Mutating a nanobody against a DUF3037 domain-containing protein

The site on this DUF3037 domain-containing protein from Bacteroidota mixes aromatic and aliphatic side chains with charged and polar groups, spread over helices and loops. A nanobody must cover the nonpolar surface without burying polar groups that have no partner. All structures and effects on binding described here come from a structure prediction model and are plausible estimates, not measurements.

Target sequence: MQELHLYEYAIIRLVPRVDREEFINIGVIVYCKERSYLDCKYHLNEKRIQCLTTKELDFDELKAHLDSFVAIAKGEKINHPISRLDPGSRFRWLTAIRSTIIQSSRIHPGRSIDPAKAFENLFEKMVL

Starting nanobody: QVQLVESGGGLVQAGGSLRLSCAASRYLSDDDDVAWFRRAPGKEREFVAAIMGRGGDTYYADSVKGRFTISRDHAKNTVSLQMNSLRPEDTAVYYCAIINLSSLGFFNWDGAYWGQGTRVTVSA

Predicted structure:
Amino acid sequence: MQELHLYEYAIIRLVPRVDREEFINIGVIVYCKERSYLDCKYHLNEKRIQCLTTKELDFDELKAHLDSFVAIAKGEKINHPISRLDPGSRFRWLTAIRSTIIQSSRIHPGRSIDPAKAFENLFEKMVL
Amino acid sequence: QVQLVESGGGLVQAGGSLRLSCAASRYLSDDDDVAWFRRAPGKEREFVAAIMGRGGDTYYADSVKGRFTISRDHAKNTVSLQMNSLRPEDTAVYYCAIINLSSLGFFNWDGAYWGQGTRVTVSA
């Protein structure tokens, strides 16, 4: 018998000019404590980004930072101290409020039998 | 680059307390997350504790949870580590460093922004 599990999610935002507070959704992060589940992925849609800003963005640098963000979420062996902590700690650190060009939305609750499926559905709905 | 200076180490008996301080050469903004690390003789540096610049959330290695407290003083531009109930295995040189995402790849022990550290010795 499958049960509904409480999960938390946030939307990862690109904020090309922090002072303007305009953003576009570029990723999703989902945490489910009961399942020790934490996953994150992103997609950079250059057309949508160019509609938002005329600022020249270094997409290689941006991808490098986002790849590090994802690596920390997945707990991969990278040379960052947070990547070695429990999934809850990694989620809280990654979703903390910051004034950088990559930001997190507020954390939102949800319930699902399958957090991995919820993660894919959120990514399709909110990012793609 | 930022320079971080650790202080407050010393010799203390098991069960005792010490307070370490980390001072930065530039103002630490709300986006600067700071961590303490330690290196015992013959061992690799290990994570001890971290504090976020914004919001003040804290993170601890399991080995120090409940005994160590990290805190930040924005007015003094310092980060402190209060170490209580010290044990001989806490003996190490303690270091502080900034752990922002943009510093990925800088936490190898040869290329990190490490100061001299401050030595803590806990006698049995």

Numbering runs sequentially along each chain and follows no antibody scheme. At the start, binder Asp33, Met52, Tyr59 and Leu101 surround target Trp93, while binder Phe37, Phe47 and Ile99 rest against target Pro81. Binder Asp31 and Arg54 reach the target loop from Ile97 to Thr100.

The L101Y variant, in CDR3, ranks about the same as the start and is not kept. Tyrosine lies against target Trp93, as leucine does. Elsewhere, gains such as a salt bridge from binder Lys65 to target Asp86 may offset the hydrogen bonds lost by binder Asp31 and Asp33.

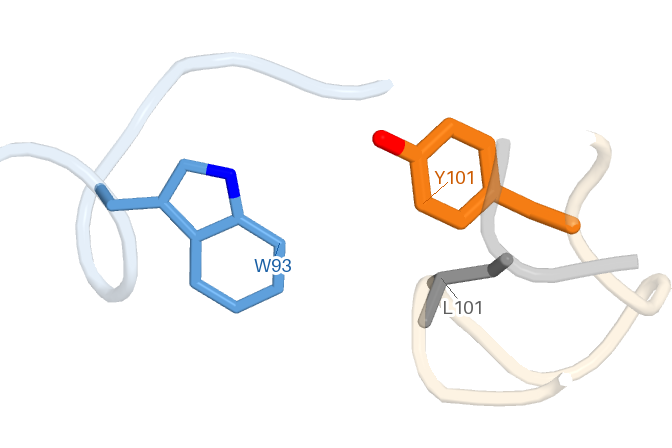
L101Y beside target Trp93, with the old side chain in gray, the new one in orange and the target in blue. Each close-up shows one of several predicted models, with close polar atoms joined by dashes; only those that persist from model to model count as bonds in the text.

I99W, also in CDR3, ranks worse than the start. Isoleucine fits against target Pro81 and Ile82, whereas the tryptophan variant cannot be placed reliably. The indole may be too bulky, but there are no dependable contacts to confirm this.

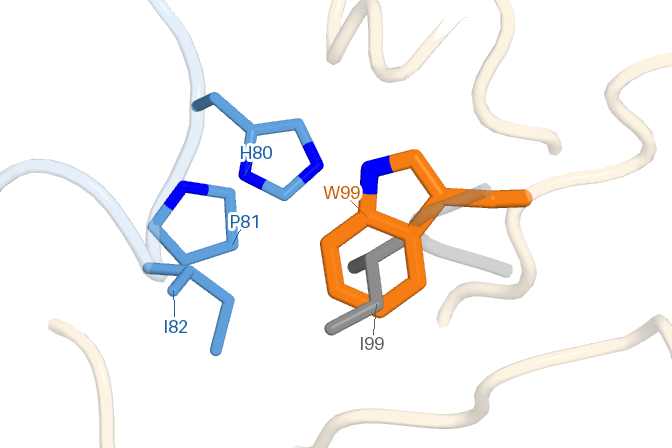
I99W overlaid on the earlier pose, with target His80, Pro81 and Ile82.

With L104A in CDR3, the nanobody ranks better, and this becomes the best design so far. Neither leucine nor alanine keeps a consistent contact with the target, so contacts at this position do not explain the gain.

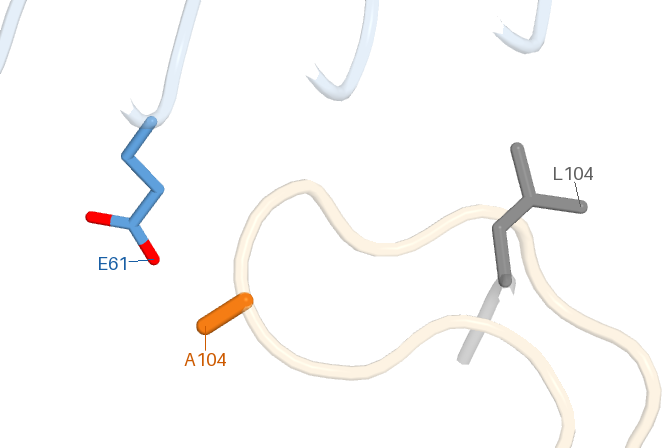
L104A with target Glu61.

Adding G105D to the CDR3 of that design gives a variant that ranks worse. Neither residue engages the target steadily, yet binder Asp31 leaves target Thr100, and the backbone of binder Ile99 loses a hydrogen bond to target His80. Replacing a flexible glycine may alter how the loop sits.

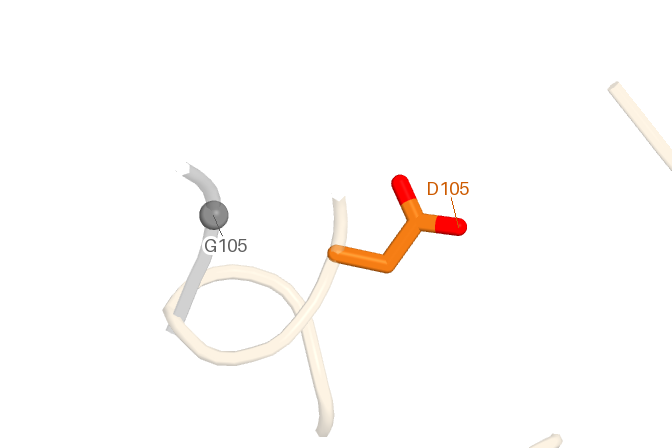
G105D, with no target residue near enough to draw.

I99G ranks far worse than the best design so far. Glycine gives up both the packing against target Pro81 and Ile82 and the bond to His80. The nanobody shifts, and its Asp31 separates from target Ser99 and Thr100. With its neighbors as they are, isoleucine appears to steady the pose.

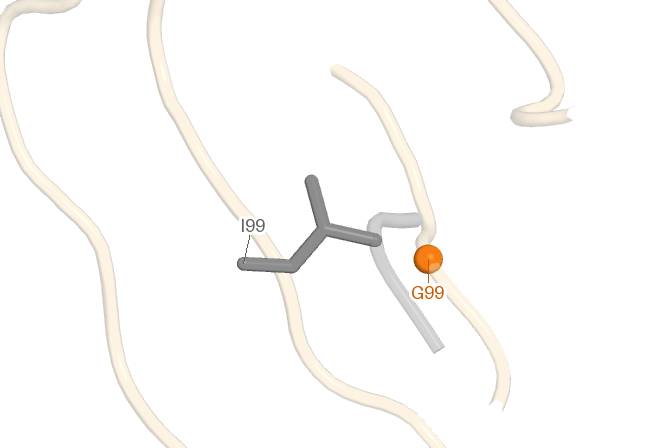
I99G, with no target residue within drawing distance.

I99W, now made alongside Ala104, ranks far worse. The tryptophan meets target Trp93 instead of His80, Pro81 and Ile82, the pose moves, and binder Phe47 comes off target Pro81. A larger nonpolar side chain seems unable to reproduce the fit of isoleucine.

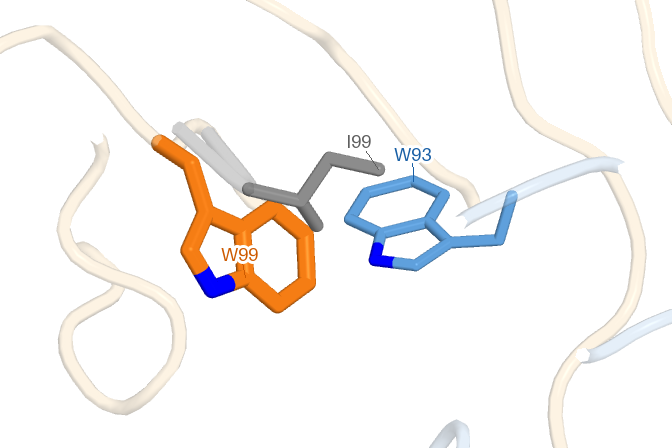
I99W with target Trp93.

In CDR1, D31T ranks worse than the best design so far. Threonine still touches target Ser99 and Thr100, but lacks aspartate's contact with Arg98 and its hydrogen bond to the Ser99 backbone. Binder Arg54 also loses its bond to the backbone of target Ile97. A carboxylate probably suits this loop because it can accept a backbone hydrogen bond close to a positive charge.

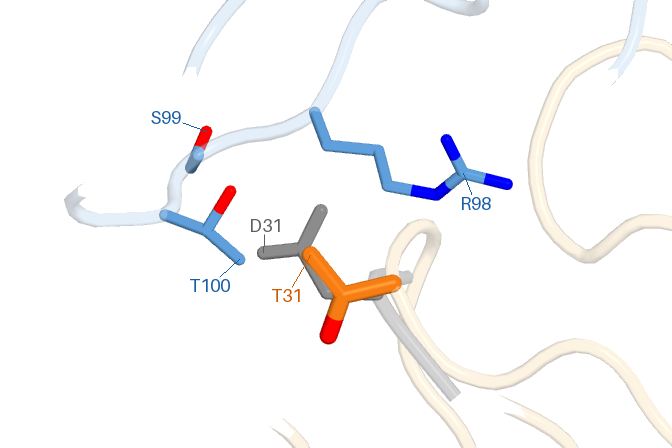
D31T with target Arg98, Ser99 and Thr100.

The I99S variant ranks far worse. Small, polar serine holds none of isoleucine's contacts with target His80, Pro81 and Ile82, and in the shifted pose binder Asp33 loses its hydrogen bond to target Trp93. New bonds from binder Phe107 and Asp110 to target His80 and Asn79, respectively, apparently do not compensate.

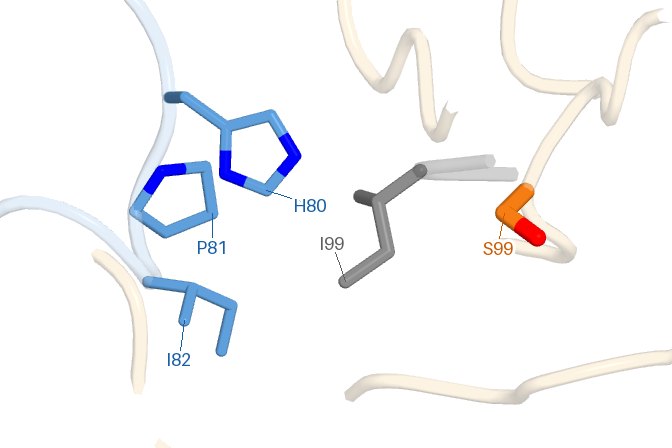
I99S with target His80, Pro81 and Ile82.

Together, L28I, D33L and G105D rank far worse. Binder Asp33 has a hydrogen bond to target Trp93 and a salt bridge with Arg98, while leucine here only grazes Trp93. Binder positions 28 and 105 stay without lasting contacts. The pose changes, detaching binder Asp31 from target Ser99 and Thr100 and bringing binder Asp62 near the like charge of target Asp86. The drop cannot be assigned to one mutation.

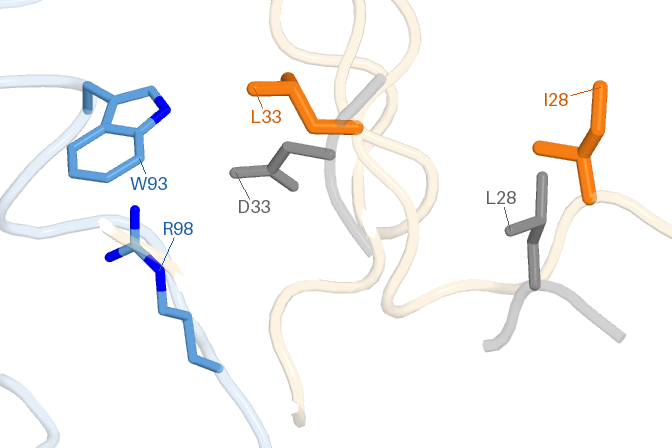
D33L and L28I with target Trp93 and Arg98.

A variant carrying L101G, S102G and G105D ranks far worse. In the best design so far, binder Leu101 nestles among target His65, Ser68, Phe69 and Trp93, and glycine forfeits all of this. Binder position 102 trades a faint contact with target His65 for one with Thr100, Asp105 finds no stable partner, and the Ile99 bond to target His80 disappears. Lost nonpolar packing is a likely contributor, although G105D also lowers the ranking by itself.

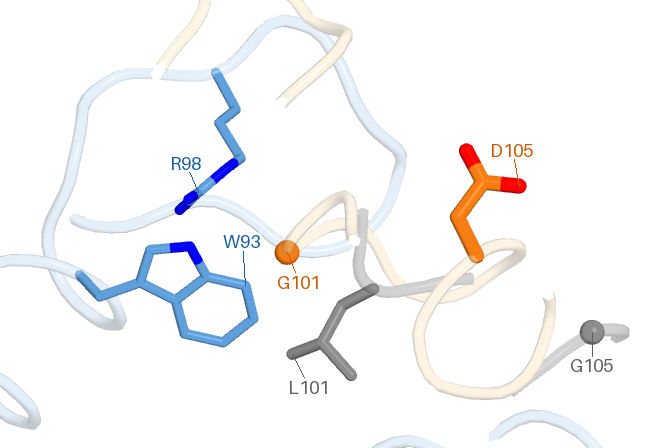
L101G and G105D with target Trp93 and Arg98.

M52F, in CDR2, ranks worse. Methionine spans target Trp93 and Ala96, but phenylalanine reaches only Trp93. As the nanobody moves, its Phe107 and Trp109 gain contacts while its Asp31, Phe47 and Arg54 lose some. The flexible methionine may follow this surface more closely than a rigid ring can.

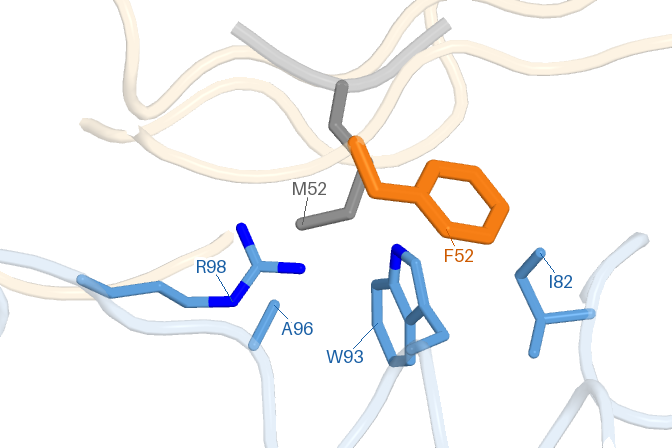
M52F with target Ile82, Trp93, Ala96 and Arg98.

With F106W in CDR3, the design ranks far worse. Phenylalanine only brushes target Ser68, whereas tryptophan settles against target Ile102, and binder Ile99 loses its backbone bond to target His80. The larger ring may displace the loop, though these changes hardly explain the size of the drop.

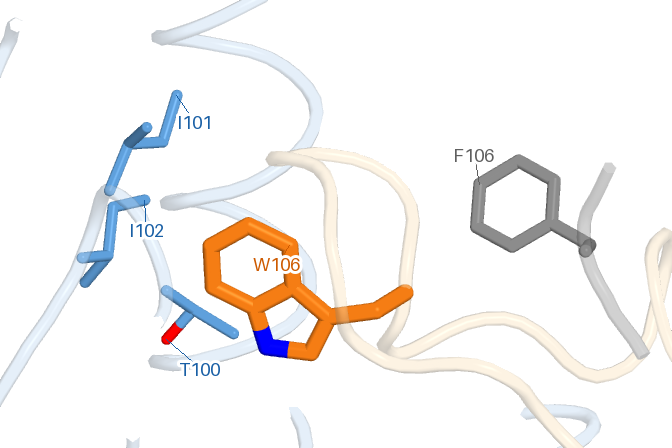
F106W with target Thr100, Ile101 and Ile102.

The combination of L101R, S103G and A104R ranks worse. Binder Arg101 keeps none of leucine's packing around target Phe69 and Trp93, and Gly103 loses a slight contact with target Glu61. Binder Arg104 merely skims target Glu61, His65 and Ile101, and the Ile99 bond to target His80 is again absent. A charge may be poorly suited to the aromatic patch, but the mutations are not tested separately.

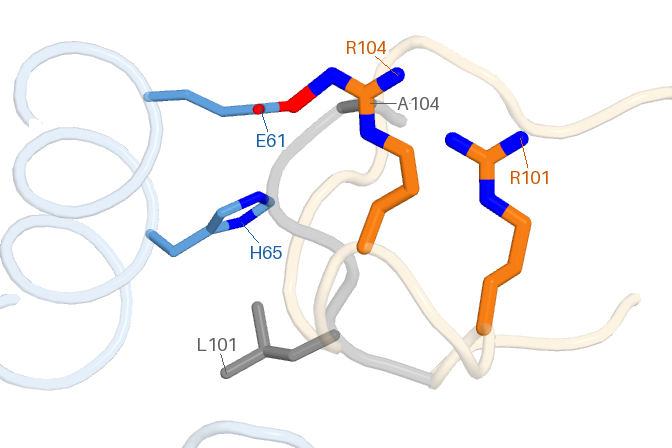
L101R and A104R with target Glu61 and His65.

Together, D33L, I99G and G105D rank better, and they join Ala104 in the new best design so far. Binder position 33 exchanges its hydrogen bond and salt bridge for nonpolar packing against target Ile82 and Trp93. Binder Gly99 has no persistent contact, while Asp105 now lies against target His65. The pose shifts, bringing binder Met52 onto target Arg98 and binder Tyr59 onto target Ile82, and the backbone of binder Thr58 bonds to target Arg92.

I99G and G105D each rank worse alone, and D33L with G105D fares poorly in the earlier variant that retains Ile99. One interpretation is that removing this isoleucine lets binder Leu33 take over the packing against target Ile82, so that the mutations depend on one another.

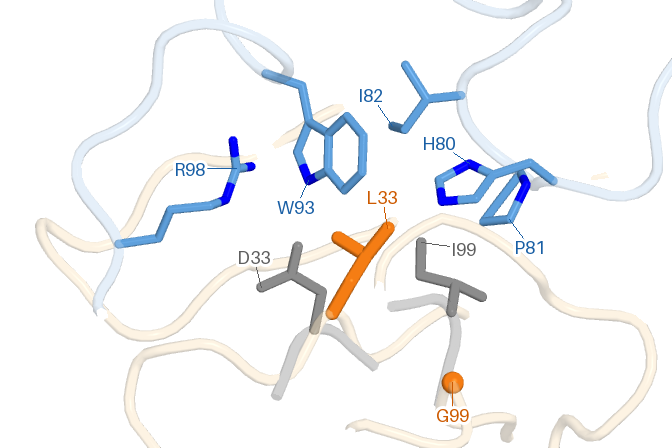
D33L and I99G with target His80, Pro81, Ile82, Trp93 and Arg98.

On this background, L28I in CDR1 ranks better and is kept. Neither isomer contacts the target consistently, and binder Met52 loses its contact with target Arg98. The contacts leave the improvement unexplained.

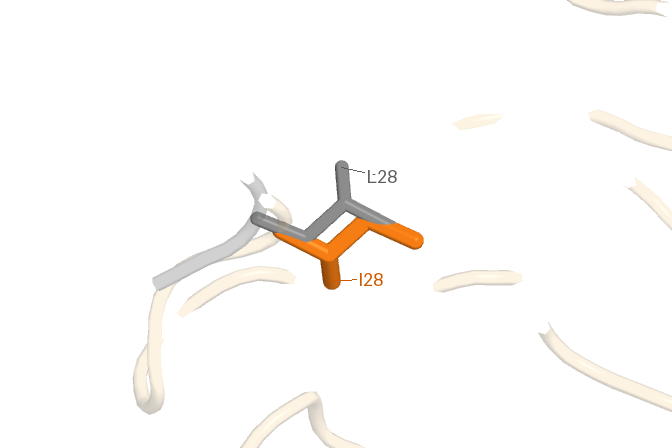
L28I, with no target residue close enough to show.

The best design overall carries L28I, D33L, I99G, L104A and G105D. It ranks far better than the start, and its interface is predicted with confidence.

Final nanobody: QVQLVESGGGLVQAGGSLRLSCAASRYISDDDLVAWFRRAPGKEREFVAAIMGRGGDTYYADSVKGRFTISRDHAKNTVSLQMNSLRPEDTAVYYCAIGNLSSADFFNWDGAYWGQGTRVTVSA

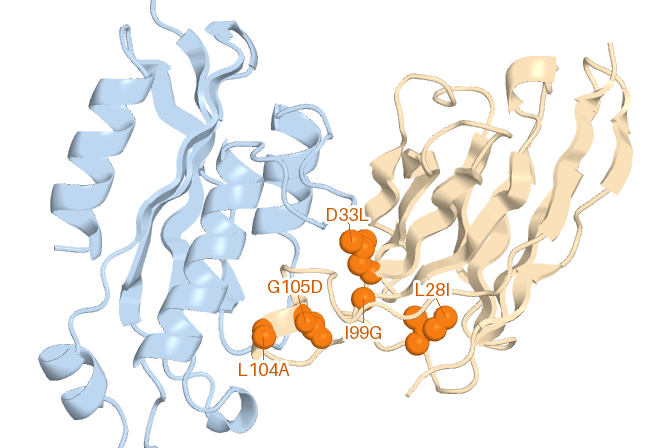
The final complex, with the target in pale blue, the binder in pale orange and side chains that differ from the start as orange spheres.

The predictions favor a binder that covers target Trp93 and Ile82 with nonpolar and aromatic side chains. Binder Leu33 and Tyr59 touch both, flexible Met52 spans target Trp93 and Ala96, and Phe107 occupies the patch around target Phe69 and Trp93 that Leu101 covers earlier. Framework Phe37 and Phe47, with binder Trp109, enclose target Pro81. Polar contacts hold the target's loops: binder Asp31 and Arg54 bond to the backbone of target Ser99 and Ile97, respectively, while binder Asp110 and the Trp109 backbone bond to target Asn79. Many of these binder positions are never mutated, so their roles rest on modelled contacts alone.

In the backgrounds tested, the predictions disfavor threonine at binder position 31, phenylalanine at 52, tryptophan at 99 or 106, and combinations that put glycine or arginine at 101. They also disfavor shrinking Ile99 or adding Asp105 in isolation. Gly99 and Asp105 are favored only as a set with Leu33, where a nonpolar side chain still covers target Ile82.